A binder for the AbrB/MazE/SpoVT family DNA-binding domain-containing protein from Priestia faced a mixed chemical problem. The site placed aromatic and aliphatic side chains beside an exposed strand edge, among charges of both signs, so a partner had to cover greasy surface without leaving polar groups unsatisfied. All structures and binding outcomes described here were computed, and none was measured.

Target sequence: MKSTGIECVIREGGRVVIPSKLRSILAIRNKDILEIKKEHETIFLTKHDFVSVSIQEGYWYNPVDSKGRIVIPEDIRIQLNINNRDVLLVYMEDEFLVLKKQVE

Starting minibinder, 85 residues: NKEDEKLDDQVKDLTIETLKVMAKKLGKPKSDDDGLQQFKFLDIKKAEPFLREIFSLLKRAEEDPANFPEVKKELEELLKEVEAQ

Predicted structure:
């Protein structure tokens, strides 16, 4: 897993803008559904590929809006102590968009 | 093409509506006045077959725009099935 050199900022309500270059690479478009989960300190988002992914309790299914935004679930934000204006580092791993809270 | 774009948009709207109804019946919908929706499912045993069907249909739509009319029809039937839950 390599850093993209890209950061995103958590806005009010847990909103983040998915960088347009990454949306293009991952074919993420307006109204697409992203599956979101937390594993340890890491947030995973994917445009769900039904054939290869097991559905499990603890996943969120959130649509992307016309500005490329998606909500990071409140439960995840609480568990990771993510607050408004915090910076998340953005990575890509296979079909996943991977977000980690920046450690200063 | 414009008809394909219209059908694509209709499939996505229908998908979001179906997920919203499913979350109300089998889960925990959250939609604030700020506009972004979140869908989490609590009764995963009941929700899983519907989720698998939805994503299978969406994959078929992505494979070929010619599939949009059939995908839309199947999503409409799925929504009726979910509403009956």
């Amino acid at each position: 897993m390599k850093s993209t050199g890209i950061e995103c900022v958590i806005r009010e309500g847990g909103r983040v803008v998915i960088p347009s270059k990454l949306r293009s690479i991952l074919a993420i478009r307006n109204k697409d559904i992203l599956e979101i989960k937390k594993e340890h300190e890491t947030i995973f988002l994917t445009k769900h590929d039904f054939v290869s992914v097991s559905i499990q309790e603890g996943y969120w299914y959130n649509p992307v809006d016309s500005k490329g935004r998606i909500v990071i679930p409140e439960d995840i934000r609480i568990q990771l102590n993510i607050n408004n204006r915090d910076v998340l580092l953005v990575y890509m791993e296979d079909e996943f968009l991977v977000l980690k809270k920046q450690v200063e | 093409n414009k008809e394909d774009e219209k059908l694509d948009d209709q499939v996505k709207d229908l998908t979001i509506e179906t997920l919203k109804v499913m979350a109300k019946k089998l889960g925990k919908p959250k939609s604030d006045d700020d506009g972004l929706q979140q869908f989490k499912f609590l009764d995963i045993k009941k929700a899983e077959p519907f989720l698998r069907e939805i994503f299978s249909l969406l994959k078929r739509a992505e494979e070929d725009p010619a599939n949009f009319p059939e995908v839309k029809k199947e999503l409409e039937e799925l929504l009726k099935e979910v509403e009956a839950q």

Every mutation was in the binder, and each mutant was compared with its parent, the best design up to that point.

The first mutant combined p.Lys40Trp and p.Phe55Gln. Lys40, on the binder's second strand, had rested on target Trp60 and paired with target Asp75, while Phe55, on the second helix, had nestled among target Ile33, His48, Phe50 and Tyr61. This was a far poorer predicted binder. The binder shifted, Trp40 only grazed target Trp60, and Gln55 hydrogen-bonded to the backbone of target Phe50 and Val51. Those bonds probably could not repay the loss of a salt bridge and aromatic packing.

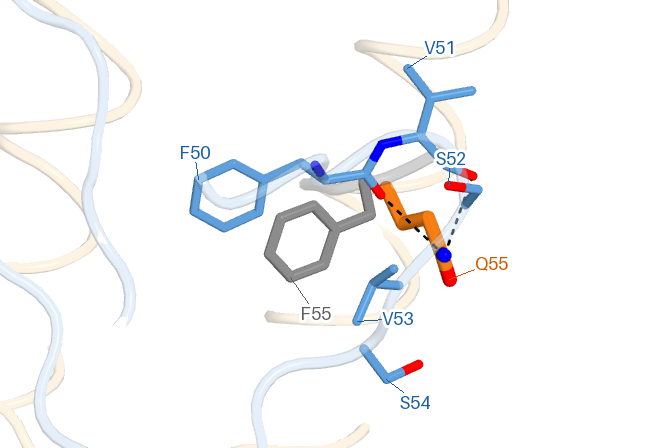
The p.Phe55Gln site, with the old binder superposed on the new pose, the old side chain gray, the new one orange, and target Phe50 through Ser54 blue. Throughout, dashed lines are the polar contacts of just the one model drawn; the description keeps to bonds found in a majority of the models.

In the second helix, p.Ile44Asn replaced a residue lying against target Ile55 and Gln56, and p.Ser56Val changed one with no stable target contact. The pair gave a poorer predicted binder. Asn44 scarcely reached target Ile55 and Val56 remained uninvolved, suggesting that a useful hydrophobic contact had been lost.

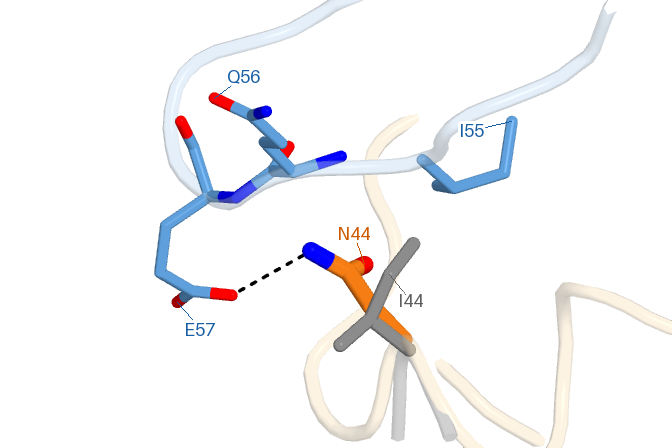
Binder p.Ile44Asn beside target Ile55, Gln56 and Glu57.

Next came p.Gln37Ala and p.Arg52Lys. Gln37, on the second strand, had leaned on target Pro63, and helical Arg52 had brushed target Val53 and Ile55. The mutant was a comparable predicted binder, and the parent was kept. Ala37 still met target Pro63 and made a backbone hydrogen bond to target Asn62, while Lys52 stayed marginal. The long glutamine side chain appeared dispensable.

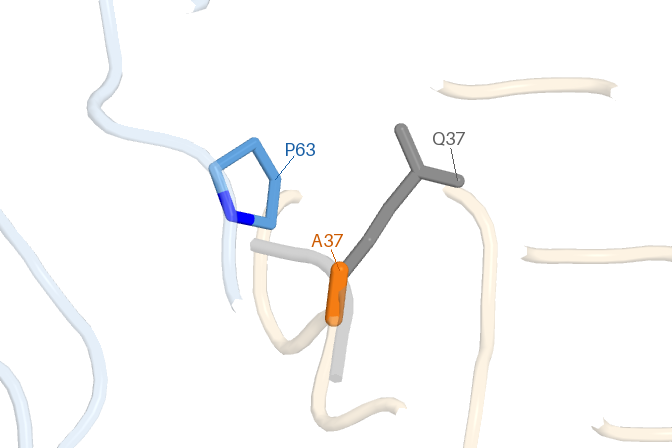
Binder p.Gln37Ala with target Pro63.

In the first helix, p.Asp9Glu lengthened a salt-bridge partner of target Lys31, and p.Thr15Ile altered a residue just within reach of target Ile33. A poorer predicted binder resulted. Glu9 kept the bridge and lay along the lysine, Ile15 added little, and binder Gln37 left target Pro63. The local contacts did not explain the decline.

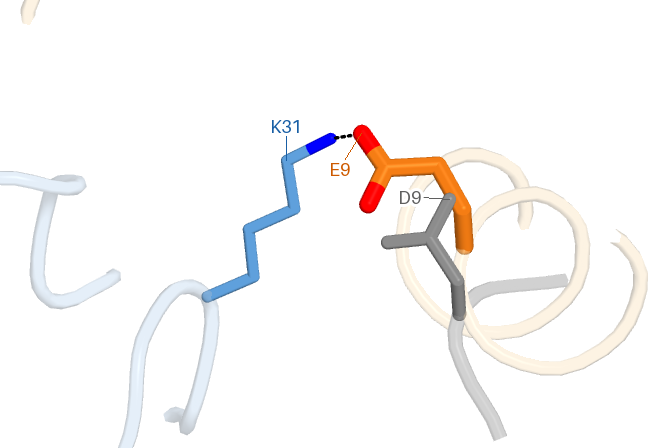
Binder p.Asp9Glu with target Lys31.

The mutations p.Lys40Val and p.Leu51Asn removed the lysine that engaged target Trp60 and Asp75, and a second-helix leucine seated against target Ile55 and Tyr61. This mutant was a much poorer predicted binder. It could not be placed reliably on the target, so its contacts were unknown. Losing a charge pair while putting an amide into a hydrophobic patch was a plausible cause.

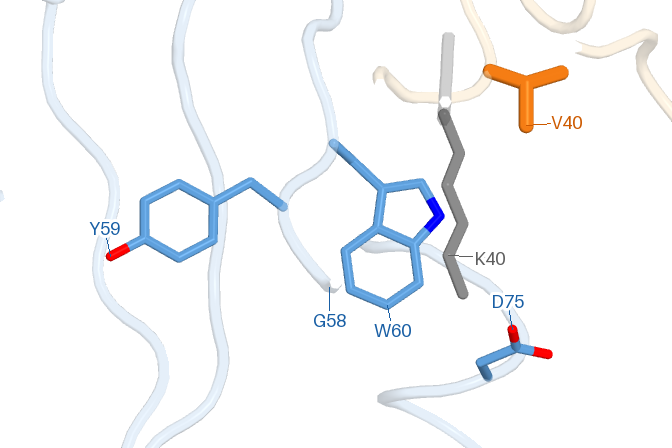
Binder p.Lys40Val, overlaid on the parent's pose, with target Gly58, Tyr59, Trp60 and Asp75.

Another mutant joined p.Asp13Trp with p.Lys59Asn. Asp13, on the first helix, had formed a salt bridge with target Lys31, and Lys59, on the second, had touched target Val51. It proved a poorer predicted binder. Trp13 hardly met target Lys31, Asn59 settled against target Phe50, and binder Lys12 lost its hydrogen bond to the target backbone. A new bridge from binder Asp34 to target Arg15 apparently did not compensate.

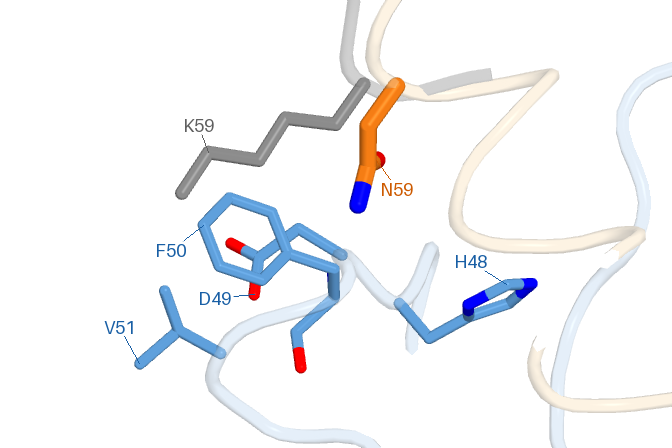
Binder p.Lys59Asn near target His48, Asp49, Phe50 and Val51.

The mutation p.Asp9Glu, opposite target Lys31, returned alongside p.Phe41Leu, which removed a second-strand ring resting on target Tyr61. The outcome was a poorer predicted binder. Glu9 again held its bridge, but Leu41 only skimmed target Ile55 and Gln56, and binder Phe39 lost its backbone hydrogen bond to target Asn62. The ring may have helped seat the strand, although Glu9 could have shared the blame.

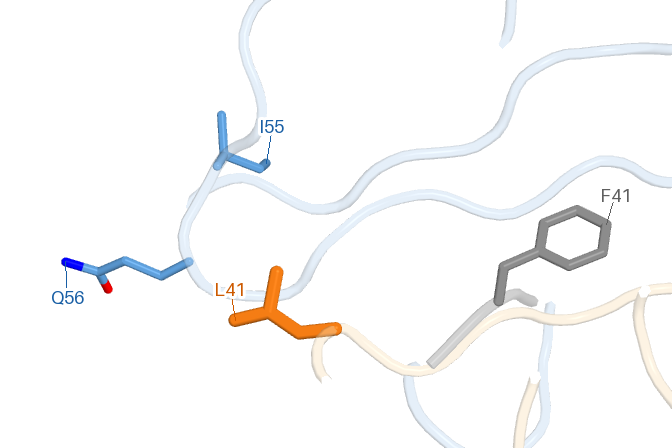
Binder p.Phe41Leu near target Ile55 and Gln56, with the old binder superposed on the new pose.

Both strand aromatics changed with p.Phe39Asp and p.Phe41Met. Each had contacted target Tyr61, and Phe39 had also covered target Pro63 and made backbone hydrogen bonds to target Tyr61 and Asn62. This was a far poorer predicted binder. In a shifted pose, Asp39 lay at the fringe of target Glu74 and Met41 met target Trp60, which binder Lys40 had left. The strand pairing probably depended on the aromatic packing around it.

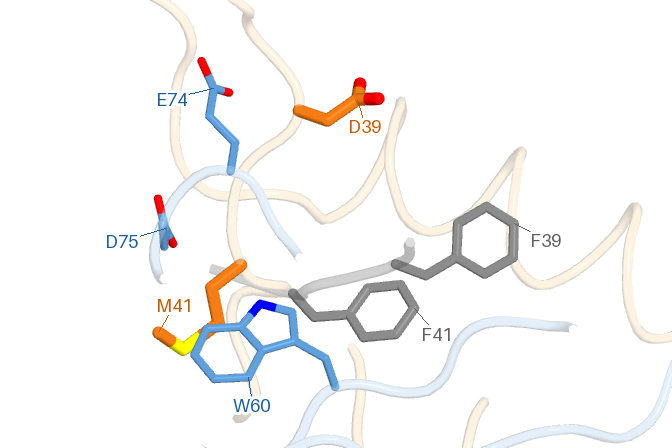
Binder p.Phe39Asp and p.Phe41Met with target Trp60, Glu74 and Asp75, the old binder superposed on the new pose.

With p.Leu19Lys and p.Gln38Phe, the changes fell on a first-helix leucine touching target Ile33 and a strand glutamine fitted against target Asn62 and Val71. Together they made a much poorer predicted binder. No dependable arrangement of the complex emerged. A charge facing isoleucine, a ring too bulky for the glutamine's space, or both might have been responsible.

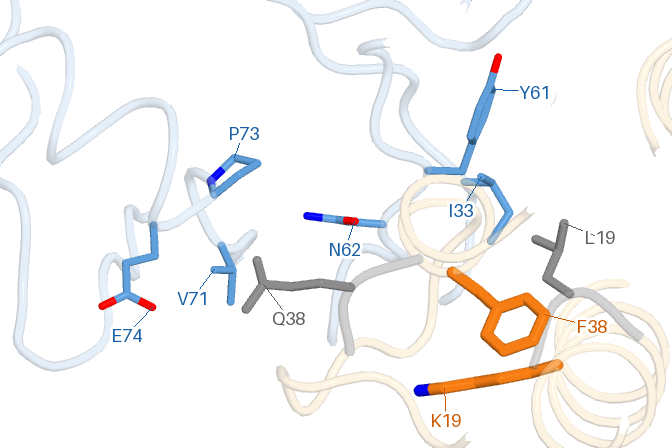
Binder p.Leu19Lys and p.Gln38Phe, overlaid on the parent's pose, with target residues including Ile33, Asn62 and Val71.

Then p.Thr15Ile, at the edge of target Ile33, was paired with p.Leu51Tyr, at the leucine contacting target Ile55 and Tyr61. The mutant was a poorer predicted binder. Ile15 merely grazed target Phe50, whereas Tyr51 packed broadly and hydrogen-bonded to target His48 and the backbone of target Val53. However, binder Phe55 left target Tyr61, and binder Glu62 lost its bridge to target Lys47. Accommodating the larger ring may have cost more than it gained.

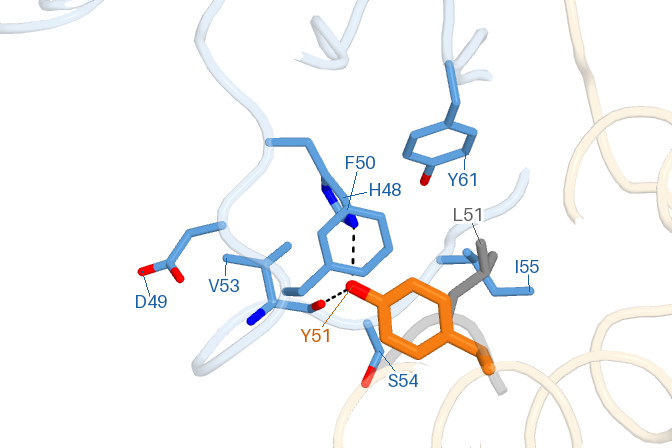
Binder p.Leu51Tyr among target His48, Phe50, Val53, Ile55 and Tyr61.

Two neighbours of target Pro63 were exchanged in p.Ile16Phe and p.Gln37His; Ile16, on the first helix, had also lain against target Lys31. They yielded a poorer predicted binder. Phe16 retained only the proline contact, and His37 barely reached target Asn62 and Pro63. Flat, rigid rings seemed to fit this corner less well.

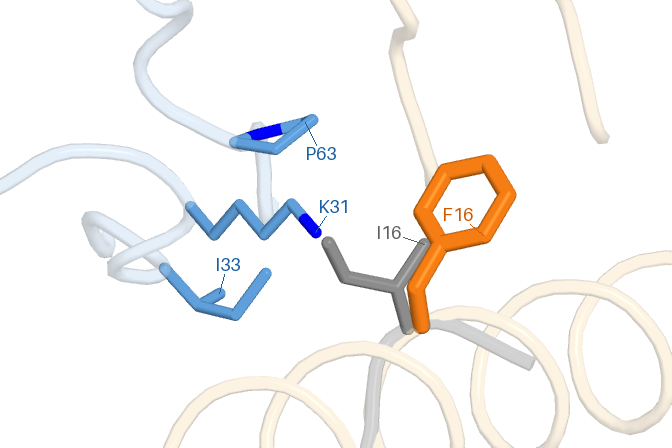
Binder p.Ile16Phe with target Lys31, Ile33 and Pro63.

The mutations p.Lys24Glu, in the first helix, and p.Leu42Lys, in the loop after the second strand, affected residues with no persistent target contact. This mutant was a better predicted binder and became the parent. Glu24 stayed out of the interface, Lys42 lightly touched target Glu57, and binder Gln38 gained packing against target Trp60. Better charge complementarity or removal of an exposed leucine might have helped, but neither mutation was tested alone.

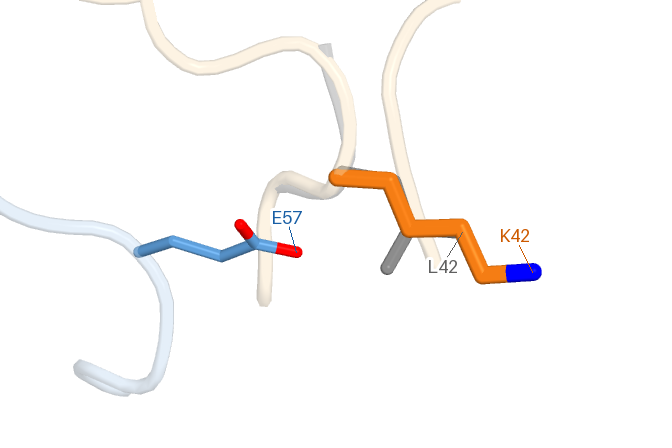
Binder p.Leu42Lys with target Glu57.

On that background came p.Lys12Glu and p.Glu48Phe, one in each helix. Lys12, though near the like charge of target Arg29, had bridged to target Asp32, touched target Lys31 and hydrogen-bonded to the backbone of target Asn30. Glu48 had rested on target Ile55. The result was a far poorer predicted binder, with no trustworthy pose. Charge reversal beside the aspartate was a likely cause, though crowding by Phe48 was also possible.

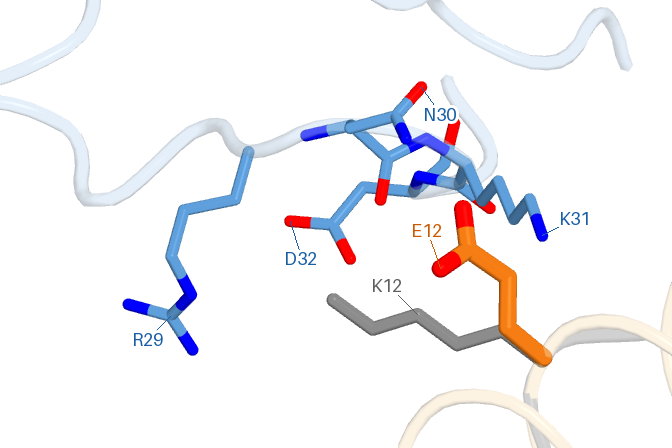
Binder p.Lys12Glu, overlaid on the parent's pose, with target Arg29 through Asp32.

The next mutant carried p.Asp34Gln and p.Gln38Leu. In the parent, loop residue Asp34 had paired with target Arg15 and Arg69, and Gln38 had contacted target Trp60, Asn62 and Val71. It was a poorer predicted binder. The binder moved, leaving Gln34 just touching target Val71 and Leu38 against target Tyr61, with which binder Phe39 lost both packing and backbone pairing. Losing the charge anchor and changing the strand's fit may have let it slip.

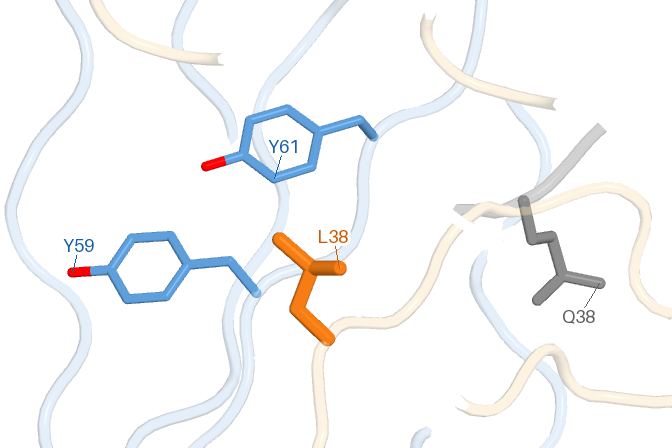
Binder p.Gln38Leu near target Tyr59 and Tyr61, with the old binder superposed on the new pose.

The same p.Asp34Gln, facing those arginines, was also combined with p.Lys40Leu, at the lysine that had touched target Gly58 and Trp60 and bridged to target Asp75. This too was a poorer predicted binder. Gln34 lay against target Arg15 and Leu40 against target Trp60, but their salt bridges were gone. Packing alone seemed an inadequate substitute for complementary charge.

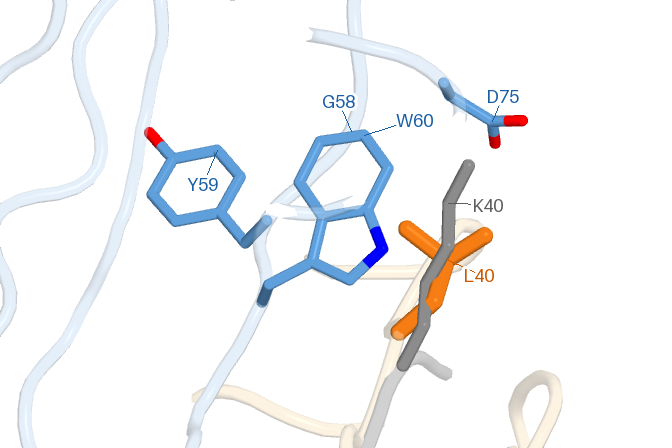
Binder p.Lys40Leu with target Gly58, Tyr59, Trp60 and Asp75.

The pair p.Pro29Ala and p.Glu48Ala changed a first-strand proline without steady target contact and the glutamate resting on target Ile55. The mutant was a better predicted binder, and both mutations were kept. Ala48 preserved the isoleucine contact, while Ala29 remained outside the interface, so the contacts offered no clear explanation. A methyl group may have suited the hydrophobic neighbour better than a carboxylate, or replacing proline may have regularized the strand.

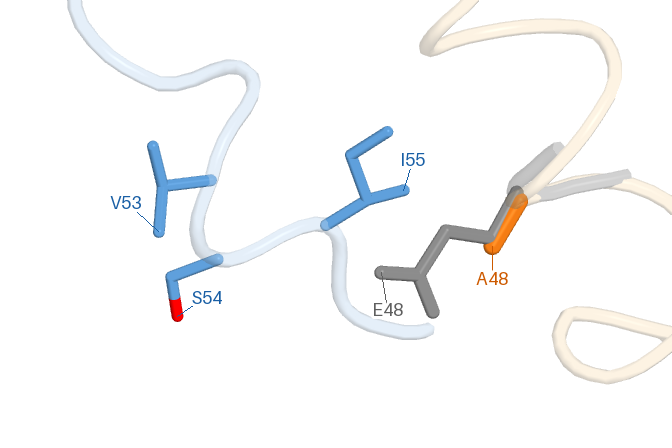
Binder p.Glu48Ala beside target Val53, Ser54 and Ile55.

That mutant was the best design overall. It carried p.Lys24Glu, p.Pro29Ala, p.Leu42Lys and p.Glu48Ala, and was a far better predicted binder than the starting design.

Final sequence: NKEDEKLDDQVKDLTIETLKVMAEKLGKAKSDDDGLQQFKFKDIKKAAPFLREIFSLLKRAEEDPANFPEVKKELEELLKEVEAQ

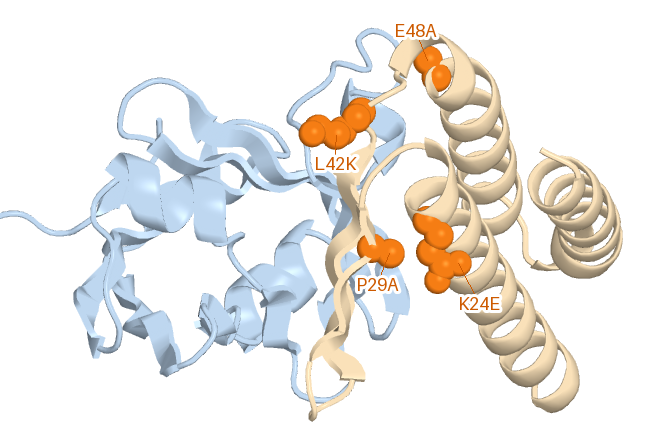
The whole final complex, with the target pale blue, the binder pale orange, and side chains that differ from the start as orange spheres.

The predictions favored a binder strand paired with the target at Tyr61 and Asn62, bearing aromatic Phe39 and Phe41, polar Gln38, and a Lys40 able to reach both target Trp60 and Asp75. They also favored hydrophobic side chains on the helices: binder Ile16 and Leu19 toward target Pro63 and Ile33, and binder Ile44, Leu51 and Phe55 over the patch around target Ile55 and Tyr61. Matching charges surrounded this core, with binder Asp9 and Asp13 at target Lys31, binder Lys12 at target Asp32, and binder Asp34 at target Arg15 and Arg69.

Because mutations came in pairs, these individual preferences remained inferences. Taken together, the models argued against making the hydrophobic core polar, removing or reversing paired charges, and adding bulky rings at existing contacts. The predicted gains came from peripheral changes that left the core intact, with alanine sufficient at binder position 48.